# Substitutions in a minibinder against an avian aspartate dehydrogenase domain-containing protein

The target was the aspartate dehydrogenase domain-containing protein from birds (Aves).

Target sequence: MAADEGTPQCRRVGILGYGRLGRFLAAQLLSRGPPLGVTLAFVWARSGGRLEGIPPELRLRDLRGLQHTGVDLVVEVAHPCVAQQHGEDILQHADFMLGSPTALADPETEQRLRGAALRGGHTLYVPRGALWGCEDIRRMDDDGTLAALKVTMTKAPQSFRLQGWLRERLEAALTSGGRAVLYEGPLRPLCPMAPHNVNAMAAAAVAAPGLGFDGVQACLVADPDVPDCHVVEVELRGVGDDGRCVRVTSRRSNPAPHGAVTGDATRGAFWSCLLACRGHGGCVQLC

Starting binder sequence: MSEPLRAAIEELRRAVGRERADALIRRMMTDPNPFHYTPEELRLYRLLFRQVQIEYAERARAAR

Predicted starting complex, target first:
């Protein structure tokens, strides 16, 4: 009679961060969410900035109060430091979608968040973003055949927001005006210097925990000849106990406005990931 | 050291001699880029790398 009347399975979603992506996700939750079984529980921003457009009752000022919001899923779209500072407490009370997965490049943070997820019985979700082949990468890692994984990200120089010595290298590349390899090597050292530009690489490290942030090879390229897109290339090699080798390559070119840090499809991809974080029994899972 | 890794090292030593096998292992420890190795070398690289990652994680936990 009333399959939905006793206990509706609407997931309550909290948003951490109110920049372009946070505004988009919050608006989607308010307008398109309820028919899809998700609702906005709160919005929070680090700096206490305006939450314009958010009903006052959904503006969370102190994140320590999240447990009183009835939240089921917290989505971070602000900065890696938010997960470092709050991720353990979040995972005690809710599932956590980590929009800044470069936070996991810090081994202490990764250990604390994985432990908190286990103790709380909650899931730490990492969006795959622009990374194609995530399920196949995970499968190869699970069966022990994944030997090598490299992710190359190419963007126009104006689309990078880099820190440390990489920022200086980017500035030199802008002056020279040509294609430049800004970084090539293990992923872990790159993440603090490119906290917003290498999320697909971080997703690859999460997909392949046997390689992790130390085993995934990263290449970051500034190329003025790609002003209208962001390119993600994946190369992997698998090898079994019999020594036979599998090689896979992929290249994905994503439209992006000139100078944009994130591509046009990023908002839609995050919305799809948010909807997929439903933590309900009976989900079909790829093997 | 895991048994598959031990077996792979012994197999390599038999195939190419101890000196050359140990040099390859040292190379893998100092050049962590798997794309610099042949398909035949990648099986050993994979096993060695996983063992190193396990030991590194254990040391990081103990240092806390």

None of these binders was made or tested, and every structure and binding effect described here is a computed prediction.

## Step 1: L42R

Against the target, the L42R variant was predicted to perform far worse than the running best, at this point the starting design. L42, in the binder's third helix, had rested against the target's strand residues A147, R237 and V239. The variant could not be placed reliably on the target, so its contacts were unknown. Arginine probably suited the site poorly because it brought a long, charged side chain to a largely nonpolar patch, next to the like charge of R237.

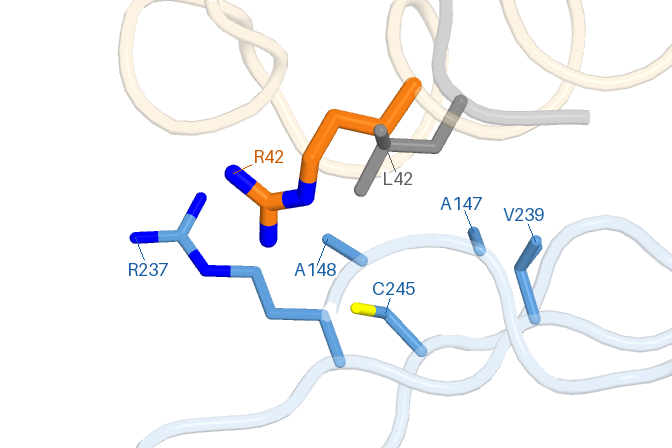
L42R, overlaid on the earlier design's pose near target A147, R237 and V239, with the old side chain in gray, the new one in orange and target residues in blue. The close-ups each come from a single predicted structure, whose polar contacts are dashed; the text goes by what most predictions agree on, which may be fewer bonds.

## Step 2: L42I

The L42I variant was expected to bind the target less strongly than the running best, though the drop was smaller than with arginine. Its position on the target was also uncertain. Isoleucine is as large and as hydrophobic as leucine, but it branches closer to the backbone and is less comfortable in a helix. The patch formed by target A147, R237 and V239 therefore seemed to select for shape as well as nonpolar character, and L42 stayed.

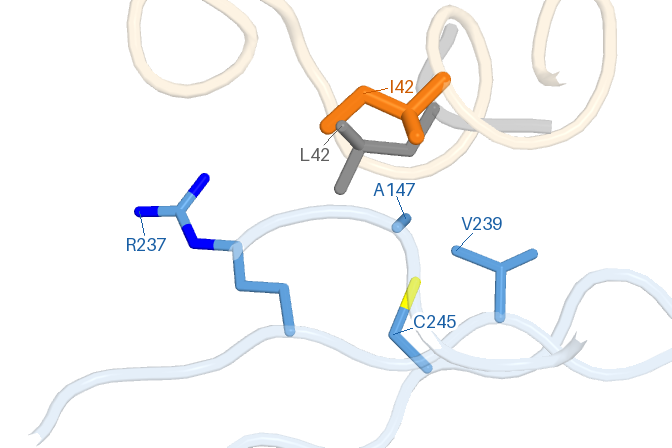
L42I beside target A147, R237, V239 and C245.

## Step 3: F49M

Owing to F49M, the modelled complex weakened. F49, farther along the binder's third helix, had lain against L211, D214 and G215 in a target loop. No dependable binding arrangement emerged for methionine. Because glycine has no side chain, it leaves backbone exposed for a flat ring to cover, and a narrow, flexible methionine may have covered that surface less well.

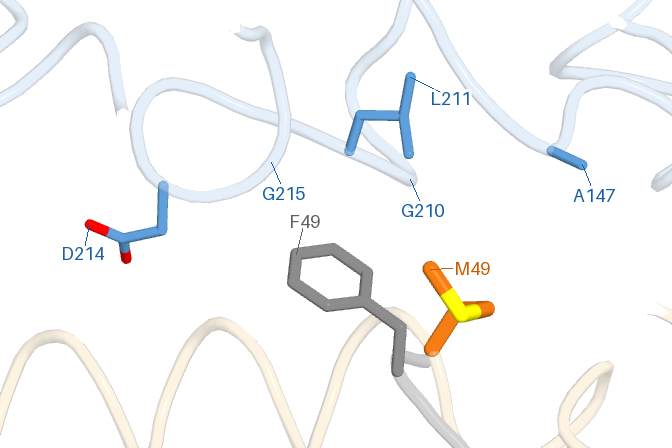
F49M with target G210, L211, D214 and G215.

## Step 4: F49N

With F49N applied, binding to the target was presumably reduced, and the model did not settle on a trustworthy complex. Asparagine is short and polar, so it would be unlikely to reproduce the ring's contact with target L211, D214 and G215. Since the nonpolar methionine had also fallen short, the loss of a broad aromatic face was a likelier common cause than polarity alone.

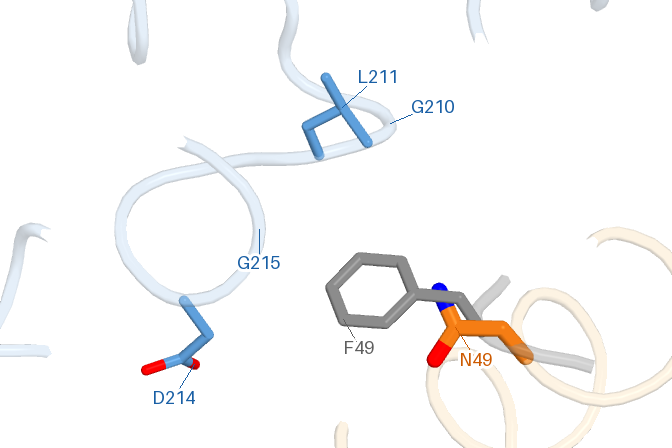
F49N, superimposed on the earlier design's pose, near target L211, D214 and G215.

## Step 5: R46Y

The R46Y variant performed worse than the running best in the prediction. R46, in the binder's third helix, had donated hydrogen bonds to the backbone of target G144 and V239, formed a salt bridge with D241, and lain along the stretch from G144 to A147. The variant's placement was too uncertain to show what tyrosine did instead. A neutral ring with one hydroxyl could not form the salt bridge and probably could not span the same backbone oxygens.

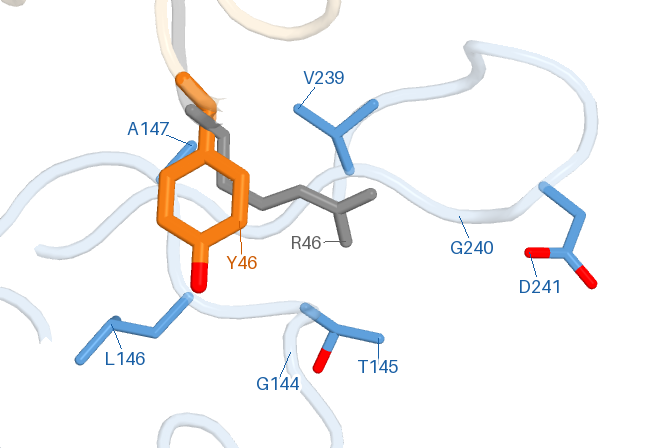
R46Y among target G144, T145, L146, A147, V239 and D241.

## Step 6: R46F

Binding of the R46F variant was likewise computed to be weaker than that of the running best, with no reliable geometry for the complex. Phenylalanine has neither a charge nor a side-chain hydrogen-bond donor to offer the target near G144, V239 and D241. Together, the two aromatic variants suggested that bulk could not stand in for arginine's reach and polar tip, and R46 was retained.

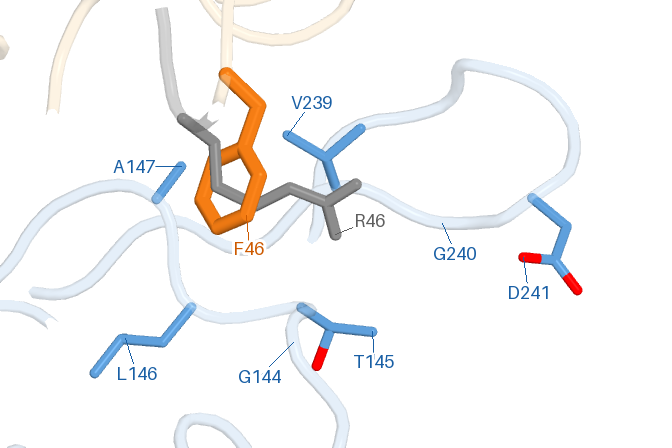
R46F with target G144, A147, V239 and D241.

## Step 7: F35W

With F35W, the predicted complex weakened sharply. F35, in the binder loop before the third helix, had nestled against the target strand residues A148, L149, K150, Q217, E235 and R237. Several of those are charged or polar, but their carbon-rich stems can still cradle a ring. The tryptophan variant could not be positioned with confidence. Its larger double ring may simply have been too big for a site that phenylalanine already filled.

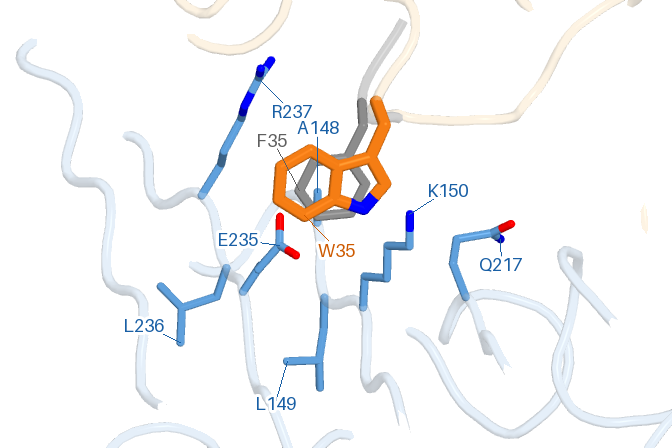
F35W against target A148, L149, K150, Q217, E235 and R237.

## Step 8: F49L

Once F49L was applied, predicted binding to the target was reduced, and the binder's placement was again unresolved. Leucine is hydrophobic and favors helices, yet it is shorter than phenylalanine and not flat. With methionine, asparagine and leucine all scoring below the original, the target surface at L211, D214 and G215 appeared to prefer an aromatic ring. The starting design remained the running best.

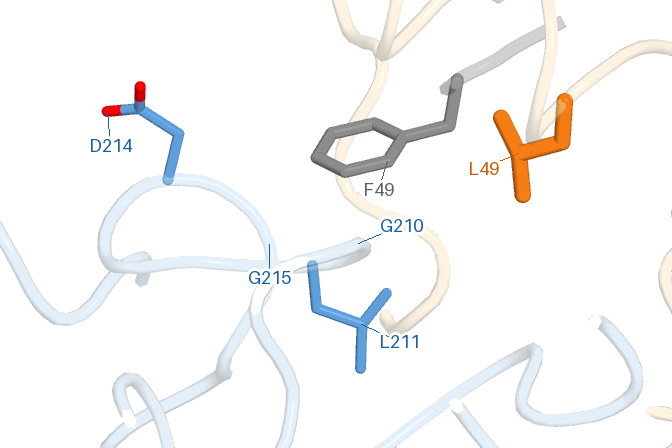
F49L, laid over the earlier design's pose, beside target L211, D214 and G215.

## Step 9: P32G

Against the target, the P32G variant was predicted to perform far better than the running best. Position 32, in the same binder loop as F35, only grazed target Q217, whether it held proline or glycine. The contacts changed elsewhere. Binder F35 lost its contact with Q217 and gained one with L236, while binder Y45 came to rest against L211 and formed a hydrogen bond to the backbone of G215.

Proline restricts the backbone, whereas glycine allows angles that other residues rarely adopt. That freedom plausibly let the loop and the neighboring helix settle more closely onto the target. P32G was carried forward into the new running best.

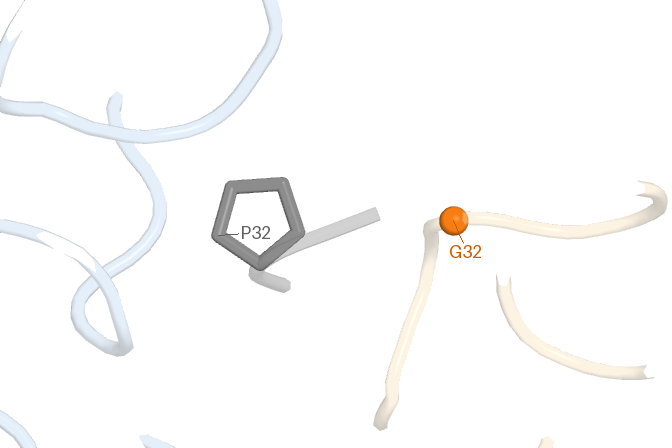
P32G, with the old binder overlaid on the new pose and no target residue near enough to be drawn.

## Step 10: Y56R

The Y56R variant was expected to bind about as strongly as the running best. Y56, toward the end of the binder's third helix, had touched P107 and R188 in target helices. Arginine kept those contacts and added a salt bridge to target D214, but it also placed a positive charge close to R188.

Elsewhere, binder R43 gained a hydrogen bond to the backbone of target G240, and binder V52 and Q53 gained contacts with D214 and L211, respectively. Binder Y45 lost its contact with L211. The gains and costs may have roughly cancelled, and the substitution was not kept.

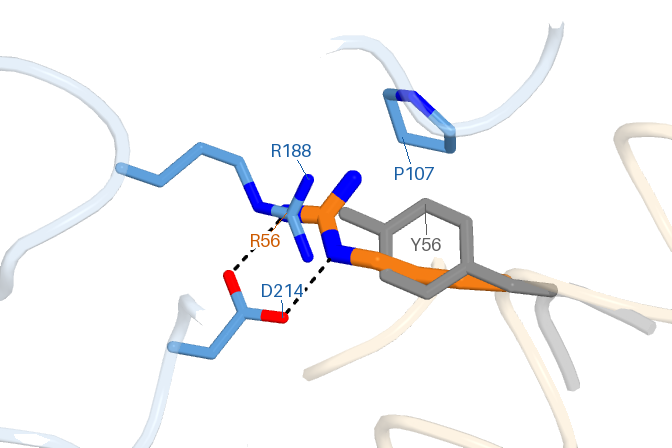
Y56R with target P107, R188 and D214.

## Step 11: Y37F

Owing to Y37F, the modelled complex became much weaker. Y37, in the binder loop, had used its backbone to form a hydrogen bond with target R237, and phenylalanine preserved that bond. The contacts thus did not explain the loss. The missing hydroxyl might have helped to hold the binder's own loop in shape, although that was only a conjecture. Y37 stayed.

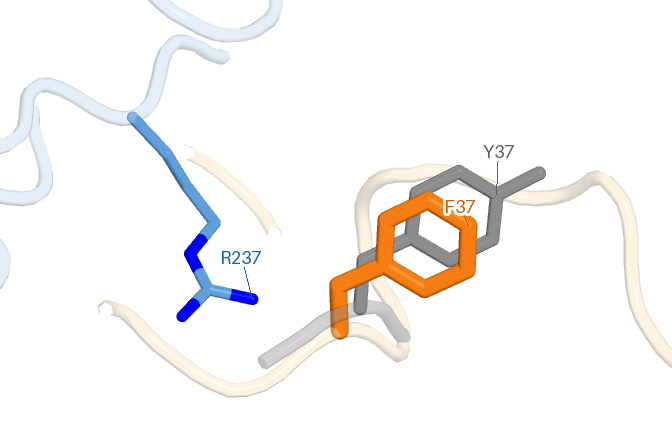
Y37F next to target R237.

## Step 12: P34G

With P34G applied, binding to the target was presumably much reduced. The ring of binder P34 had sat against target A148 and Q217, and the glycine variant yielded no credible docked structure. This was the same exchange as in step 9, just two residues away, but this proline lay directly on the target. Removing it probably gave up that packing and loosened the backbone beside F35, so P34 was retained.

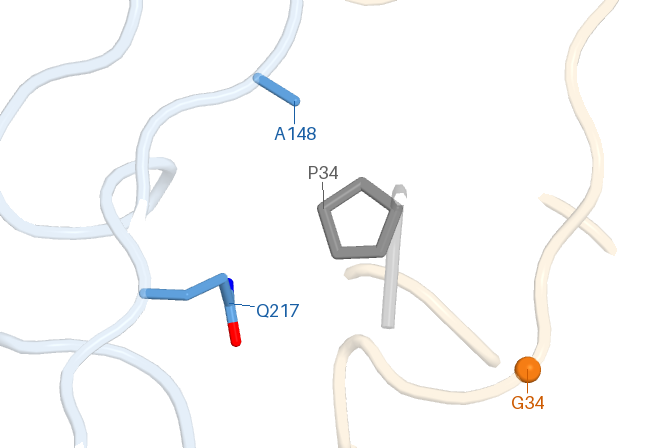
P34G, superimposed on the earlier design's pose, near target A148 and Q217.

## Step 13: V52E

In the prediction, the V52E variant performed far worse than the running best. V52, in the binder's third helix, had made only glancing contact with target D214. Where the variant would sit could not be established, but a longer, negatively charged side chain near that aspartate would be expected to repel it. Even a marginal contact could evidently limit which chemistry a position accepted, and the substitution was discarded.

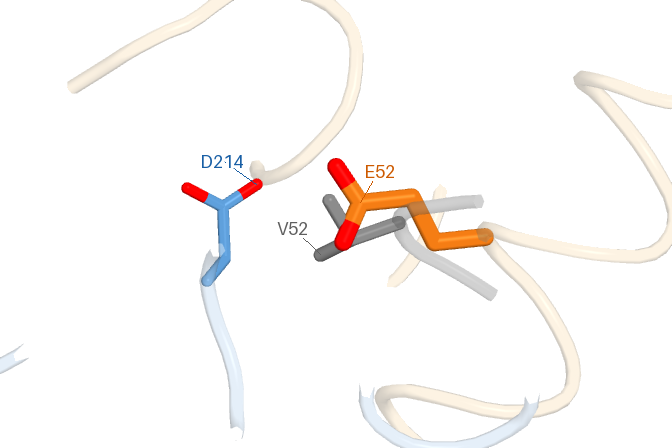
V52E beside target D214.

## Step 14: L24F

The L24F variant was computed to bind the target more strongly than the running best. Position 24, in the binder's second helix, had no lasting contact with the target as either leucine or phenylalanine, so direct contacts did not account for the gain. The larger ring may have improved packing within the binder and steadied its binding face. L24F joined P32G in the running best.

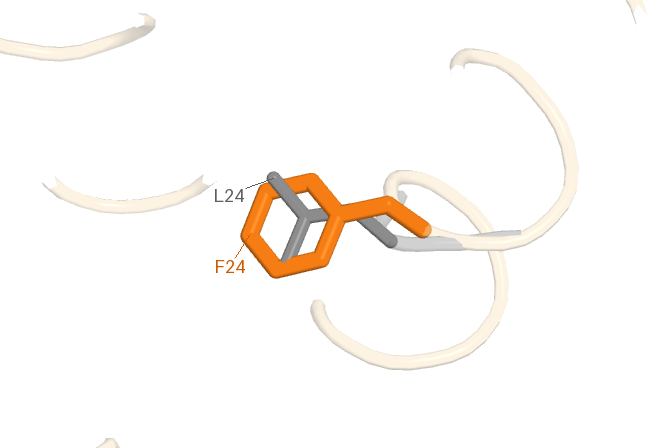
L24F, with no target residue close enough to be shown.

## Step 15: E11W

With E11W, the predicted complex held together about as well as before. Neither glutamate nor tryptophan made persistent contact with the target from this position in the binder's first helix. That probably explained why such a large change in size and charge mattered so little. The substitution was not carried forward.

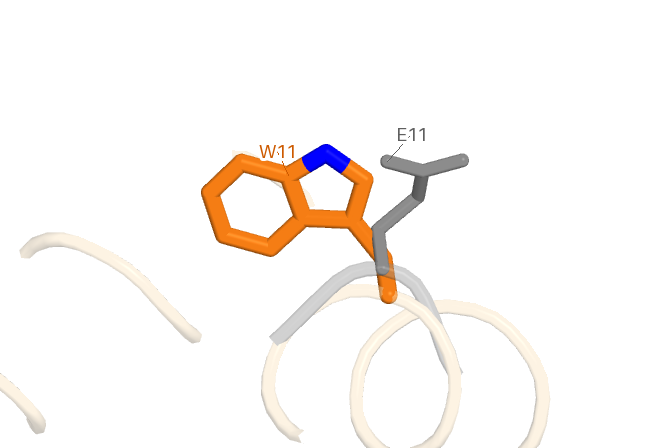
E11W, with no target residue within drawing range.

## The final design and what the target favors

The best design overall carried L24F+P32G and was predicted to bind far better than the starting design, with a confidently modelled interface.

Final binder sequence: MSEPLRAAIEELRRAVGRERADAFIRRMMTDGNPFHYTPEELRLYRLLFRQVQIEYAERARAAR

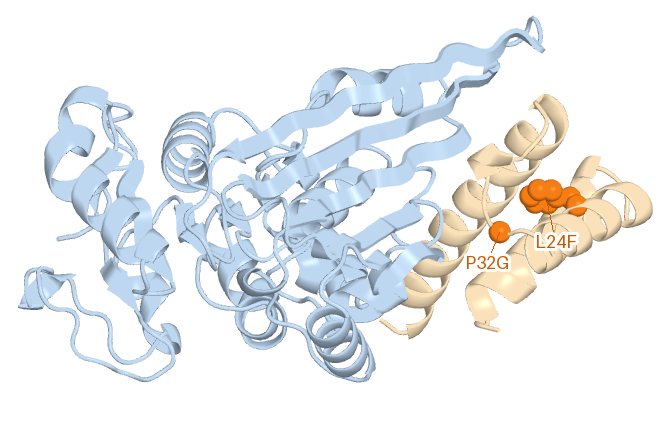
The whole final complex, with the target in pale blue, the binder in pale orange and the side chains that differ from the start as orange spheres.

On the target's strands, the predictions favored closely fitting nonpolar side chains: binder P34 against A148 and Q217, F35 against A148 to K150 and E235 to R237, and L42 against A147 and V239. Binder P39 added contact with C245.

The target's loops favored a mix of aromatic rings and hydrogen-bond donors. In the final model, binder F49 covered D214 and G215, while Y45 lay against L211 and hydrogen-bonded to Q217 and the G215 backbone. Binder R46 bonded to the backbone of G144 and V239, and R43 to that of G240, although the starting salt bridge from R46 to D241 was no longer present. At the interface's edge, binder position 56 accepted either tyrosine or arginine against P107 and R188.

The predictions argued against a larger ring at binder position 35, arginine or isoleucine at 42, aromatics at 46 and the nonaromatic residues tried at 49. They also disfavored removing the proline at 34 or the hydroxyl at 37, and placing an acid at 52, near target D214. What they favored was keeping the main contact residues and adjusting their support, with a flexible glycine at binder position 32 and a phenylalanine away from the interface at 24.